Q: The target is a putative secreted protein, possibly a single domain of it, with the sequence MFEDNRSKKLVLVSHCLLNQNSISDGTADYAGTFTDIINKLVDKNVGIIQMPCPELLCLGLERGDINGYNRSVLEENSRIRQQLLTESSQKRIKTIVDNVFFQVDEYLKNGFKIHGVIGVNRSPSCGIETTSVDSEEVNGEGVFIQQLLEKFQKKGINLPMVGVKTTMPEKAIEAVESLLNK

The starting minibinder is STLAEARALVERIGREGDPEVRERAQRALVRLAAGDVRGAEMDFYEVLDEMRNMLPKREVHEIRQQIERALQ

A model of the two together, with the target as the first chain:
Amino acid sequence: MFEDNRSKKLVLVSHCLLNQNSISDGTADYAGTFTDIINKLVDKNVGIIQMPCPELLCLGLERGDINGYNRSVLEENSRIRQQLLTESSQKRIKTIVDNVFFQVDEYLKNGFKIHGVIGVNRSPSCGIETTSVDSEEVNGEGVFIQQLLEKFQKKGINLPMVGVKTTMPEKAIEAVESLLNK
Amino acid sequence: STLAEARALVERIGREGDPEVRERAQRALVRLAAGDVRGAEMDFYEVLDEMRNMLPKREVHEIRQQIERALQ
């Protein structure tokens, strides 16, 4: 089944790595796409499952407060983390998680390879190795990643995950290459 | 000169950053003076990442502009 030119290889990627226009005010390091790591995926014929930006979808582009530019990243990320825990945000995050899960489940049951998840360290939503809590960068996952992981685990799905930062492109390339070798 | 701008930037970082951030900024300056522009760039952007944790984003934007001028 599915006999054509498709690679049958995929990776999940946080939206902002494909579209820097989506991230919180003052943090975009690239004009559009974090090309260093995306070019690696393209070169290896790996399909991209885009994980919609939970912050944008729950809180809007301004994250519900135009004064975020006057805070440090850790202060603003911690505020955003709390806003993602509200009832209305949680309802939207569940919808995003269910949509991503449906796609992952469909690919896996058809024998396709999903190399894993690429998230953004320090992020209150998409953090993998680190996130932001109480104005500190701490070990742990962002709110969206926690809920995605919980859904995957309940269904017996275990995917490797790596976090990147756009300020550290060489480390990001190494992390993605490691992920693709799994 | 770009080296003078880099020196001014490192002095500013020295007033704002913790010891590890200061050491990385100094290494960037040494690398830039030695002609290792890519190595200096990498160090300065790691400094920028740490300064984002400490300073309002508005002030970090100014530091980013200083880094870009220093690397020209």

All structures here are computed, and each verdict rests on a predicted interface rather than a measured affinity.

How does the binder fare with K57R?

A: It is predicted to bind worse. The binder's Lys57, in helix 4, hydrogen-bonds to target Ser24 and the Asp25 backbone, packs against Tyr69 and Val73, and pairs its backbone with Tyr69 and Arg71. Arginine adds packing on target Thr27 and Glu76 but loses the Ser24 bond. Its broader tip may fit less comfortably, despite the unchanged charge.

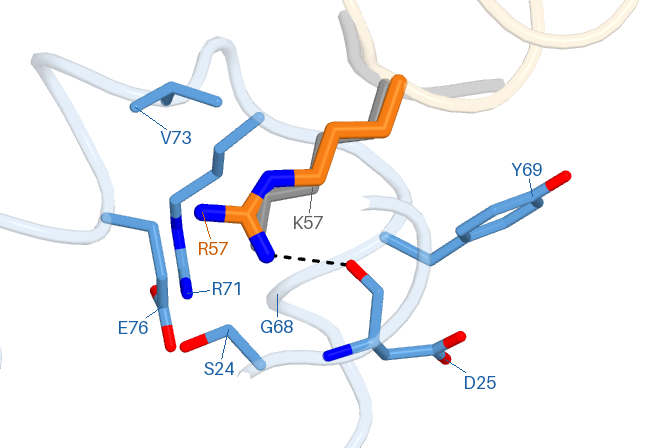
K57R beside target Ser24, Asp25, Tyr69, Val73 and Glu76, with the old side chain gray, the new one orange and the target's residues blue. The close-ups each come from a single predicted structure, whose polar contacts are dashed; the text goes by what most predictions agree on, which may be fewer bonds.

Q: What about Y45H/N53W/K57Q?

A: This candidate is predicted to bind far worse, and has no reliable placement on the target. The replacements affect the binder's Lys57 and two helix 3 residues: Tyr45, which grazes target Thr167, and Asn53, which packs on Leu74 and hydrogen-bonds to Arg122 and Glu137. Tryptophan could crowd that polar site, but the three effects cannot be separated.

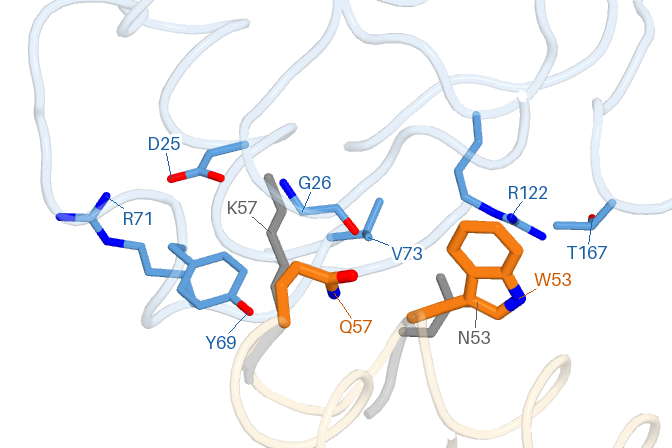
K57Q and N53W with target Asp25, Tyr69, Val73 and Arg122.

Q: And E46K/R52K/R58K?

A: Predicted binding is far worse. Binder position 46 loses its packing on target Met168. Binder Lys52 keeps the salt bridge to target Asp29 but gives up packing on Thr27, while binder Lys58 lacks arginine's hydrogen bond to target Asn70. New packing by binder Lys57 on target Gly26 and Thr27 apparently does not compensate. The starting design remains the parent sequence.

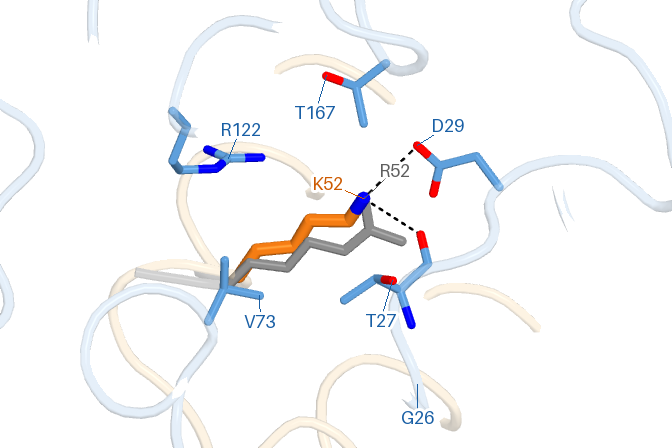
R52K with target Thr27, Asp29, Val73 and Arg122.

Q: What does E41R/M42I/K57L do?

A: It is predicted to bind better and becomes the parent sequence. Binder position 41 has no lasting target contact either way, and Ile42 packs on target Glu170 as methionine does. Binder Leu57 drops lysine's bonds to target Ser24 and Asp25, keeps the backbone pairing, and packs against Thr27, Tyr69 and Val73. A compact hydrophobic side chain plausibly suits that patch, though leucine's contribution is not isolated.

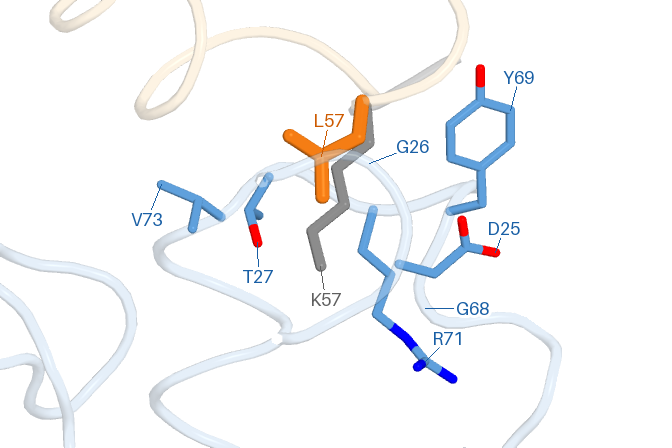
K57L among target Asp25, Thr27, Tyr69, Arg71 and Val73.

Q: Does V21Q change anything?

A: The candidate is predicted to bind about the same, so the replacement is not kept. Binder position 21 lies in helix 2, and neither valine nor the more polar glutamine makes a stable contact with the target.

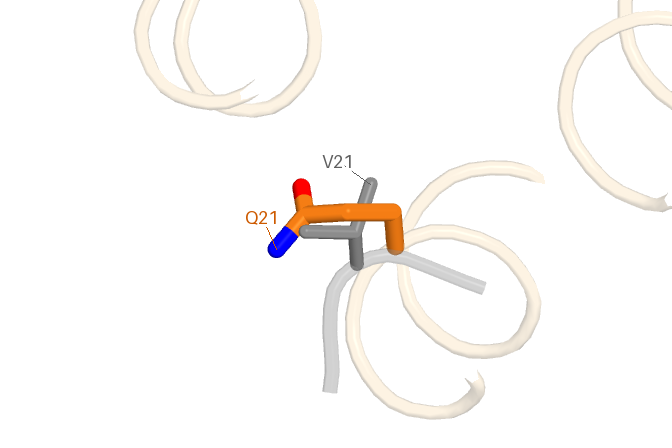
V21Q, with no target residue near enough to be drawn.

Q: How about L48V?

A: Predicted binding is essentially unchanged, and the parent sequence stands. Neither side chain at this position in the binder's helix 3 steadily touches the target. Nearby, target Ser72 gains packing from binder Leu57 and loses a backbone hydrogen bond with binder Asn53, changes that may offset each other.

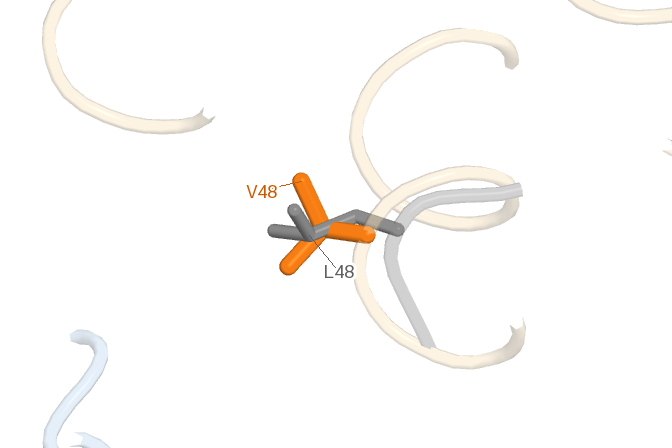
L48V, with no target residue within drawing range.

Q: What happens with V60A?

A: This one is predicted to bind better, and it is carried forward as the parent sequence. Binder position 60, in helix 4, makes no persistent target contact before or after. Binder Leu57 gains packing on target Ser72, but that also appears with L48V, so the contacts do not fully explain the gain. Alanine is small and favors helices, which may help the neighboring residues settle.

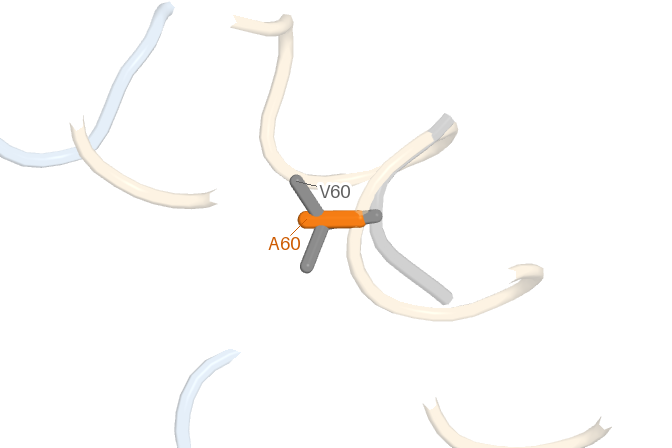
V60A, with no target residue close enough to show.

Q: What is the effect of R58M?

A: The candidate is predicted to bind much like the parent sequence, which stays. Binder Met58 preserves the packing and backbone pairing with target Tyr69 while losing the hydrogen bond to Asn70. That bond and the positive charge therefore seem dispensable.

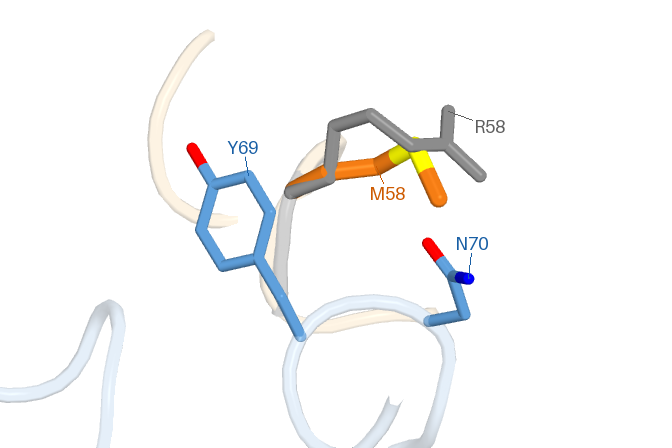
R58M next to target Tyr69 and Asn70.

Q: And Y45R/P56F/L57F?

A: It is predicted to bind far worse, with no trustworthy bound arrangement. In the parent sequence, binder Tyr45 rests on target Thr167, binder Pro56 on target Asn70, and binder Leu57 against target Thr27, Tyr69, Ser72 and Val73. Adjacent phenylalanines may be too bulky, and removing proline may loosen the loop before helix 4, but no single cause is established.

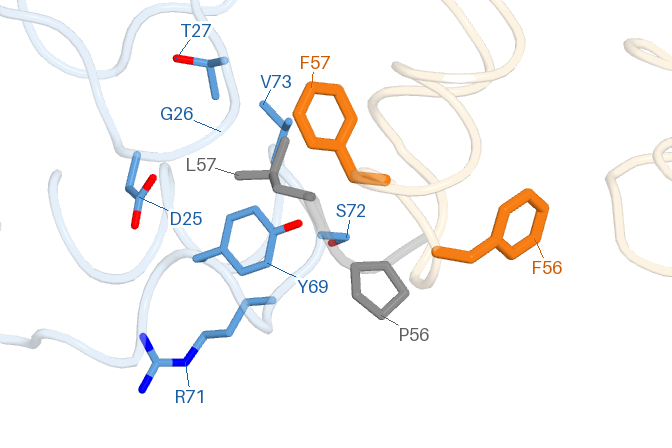
L57F and P56F with target Thr27, Tyr69, Ser72 and Val73.

Q: Where does R38L leave the design?

A: Predicted binding stays about level, and leucine is not adopted. Binder Arg38, in helix 3, forms a salt bridge with target Glu170, which leucine only brushes. The charge pair appears to add little, perhaps because water competes for it.

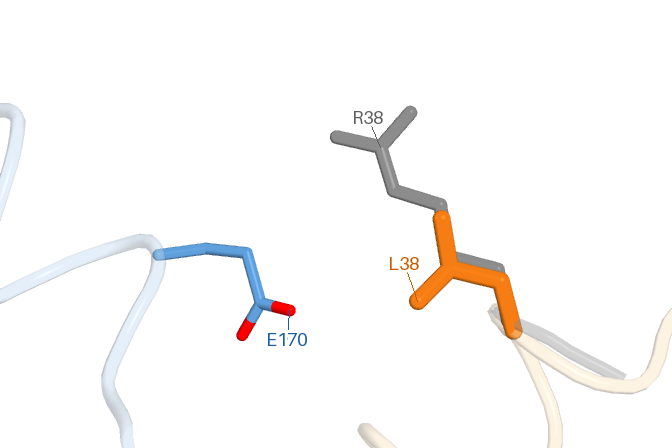
R38L beside target Glu170.

Q: What about E46D/D49L/L57Y?

A: The candidate is predicted to bind far worse and cannot be placed with confidence. Binder Asp49 normally forms salt bridges with target Arg122 and Lys165 and a hydrogen bond to Thr167, none of which a leucine side chain can supply. Aspartate shortens binder Glu46, which reaches target Met168 and Lys171, and tyrosine enlarges binder position 57. Any of these could contribute.

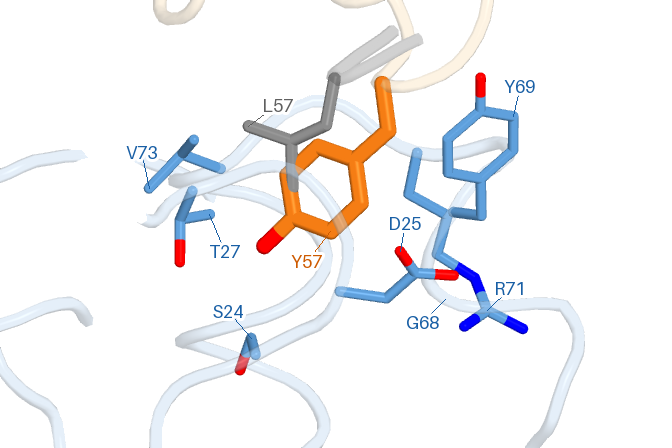
L57Y among target Asp25, Thr27, Tyr69, Arg71 and Val73.

Q: How does R58K do by itself?

A: It is predicted to bind about as well as the parent sequence and is not retained. Like methionine, binder Lys58 keeps its contacts with target Tyr69 and loses the Asn70 bond. This suggests that the drop with E46K/R52K/R58K comes mainly from the other replacements, although the parent sequence differs.

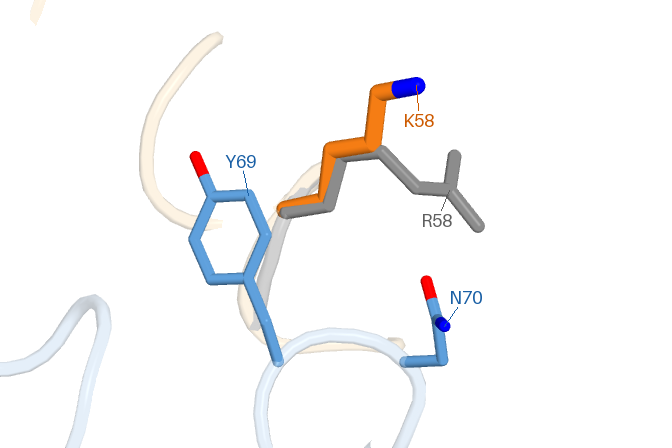
R58K alongside target Tyr69 and Asn70.

Q: What comes of L55Q/P56E/L57M?

A: Far worse binding is predicted. In the binder's loop, position 55 still just skims target Arg71 and Ser72, and Glu56 packs on Arg71 as well as Asn70. Binder Met57 trades target Thr27 and Ser72 for Gly26 and Glu76. Binder Arg52 gains a bond to the target's Gly26 backbone, but binder Glu46 loses its salt bridge to target Lys171, and binder Asp49 its backbone bond with target Arg122. The altered loop may shift how helix 3 sits.

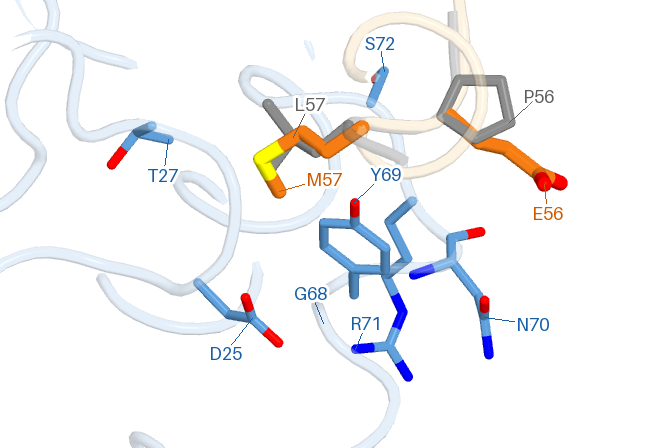
L57M and P56E with target Thr27, Tyr69, Asn70, Arg71 and Ser72.

Q: And S1F/L48V/M54T?

A: This candidate is predicted to bind far worse, and the contacts do not explain why. Binder position 1 stays clear of the target, position 54 still grazes target Ser72, and position 48 loses only faint contact with target Asp29 and Thr167. L48V alone makes little difference in an earlier parent sequence, so the other replacements or the combination may be responsible.

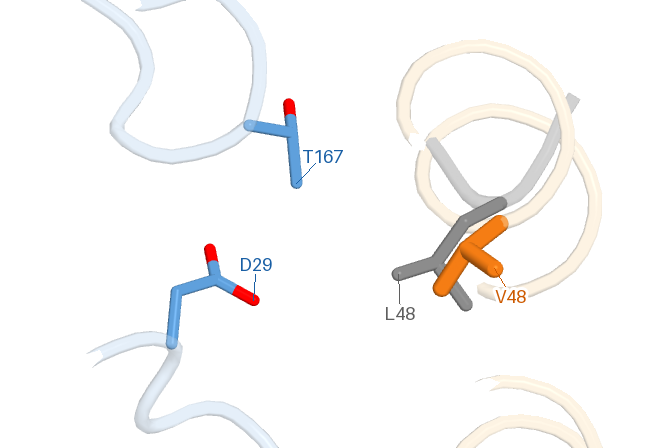
L48V near target Asp29 and Thr167.

Q: What does L48I do?

A: It is predicted to bind worse, so leucine stays. Binder Ile48 still brushes target Thr167 but no longer Asp29. Binder Tyr45 loses its packing on target Thr167, and binder Asp49 its packing on target Lys165, though it also moves away from the like-charged Glu137. Isoleucine's particular shape may nudge these helix 3 neighbors out of place.

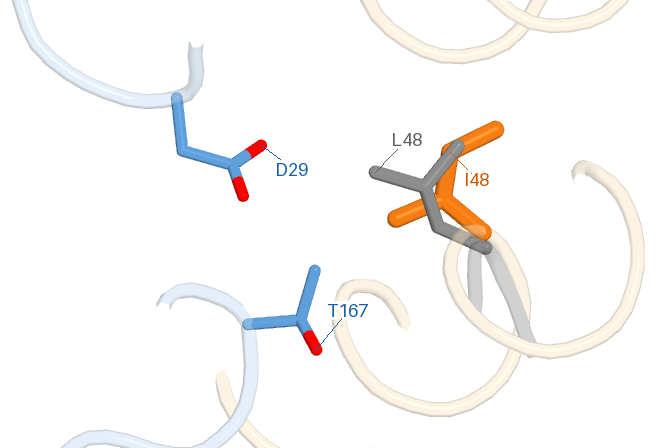
L48I near target Asp29 and Thr167.

Q: Which design is best overall?

A: The one carrying E41R/M42I/K57L/V60A, which has a confidently modelled interface and is predicted to bind far better than the start. Its sequence is STLAEARALVERIGREGDPEVRERAQRALVRLAAGDVRGARIDFYEVLDEMRNMLPLREAHEIRQQIERALQ

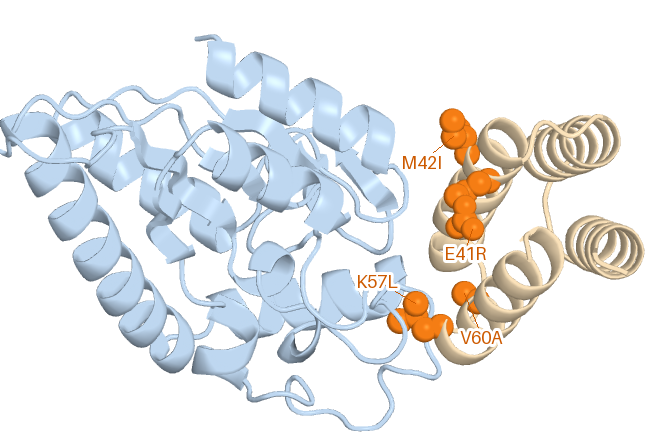
The whole final complex, with the target pale blue, the binder pale orange and side chains that differ from the start as orange spheres.

Q: What does this target want from a binder?

A: The predictions favor a helix 3 with well-placed polar side chains. Binder Asp49 meets target Arg122, Lys165 and Thr167, binder Glu46 reaches target Met168 and Lys171, binder Arg52 pairs with target Asp29, and binder Asn53 hydrogen-bonds to target Arg122. Their individual importance is inferred, since they change only in combinations. Binder Tyr45 packs on target Thr167, supported perhaps by binder Leu48.

Around helix 4, the favored binder has Pro56 against target Asn70, a compact hydrophobic Leu57 against target Thr27, Tyr69, Ser72 and Val73, a small Ala60, and Arg64 as another partner for target Asp29. Binder positions 57 and 58 pair their backbones with the target's loop at Tyr69. Position 58 accepts several long side chains, and positions 21 and 38 tolerate the replacements tried.

The predictions argue against arginine at binder position 57 and isoleucine at 48. They also disfavor combinations that put aromatic rings at 57, replace Pro56, or remove the acidic side chains at 46 or 49.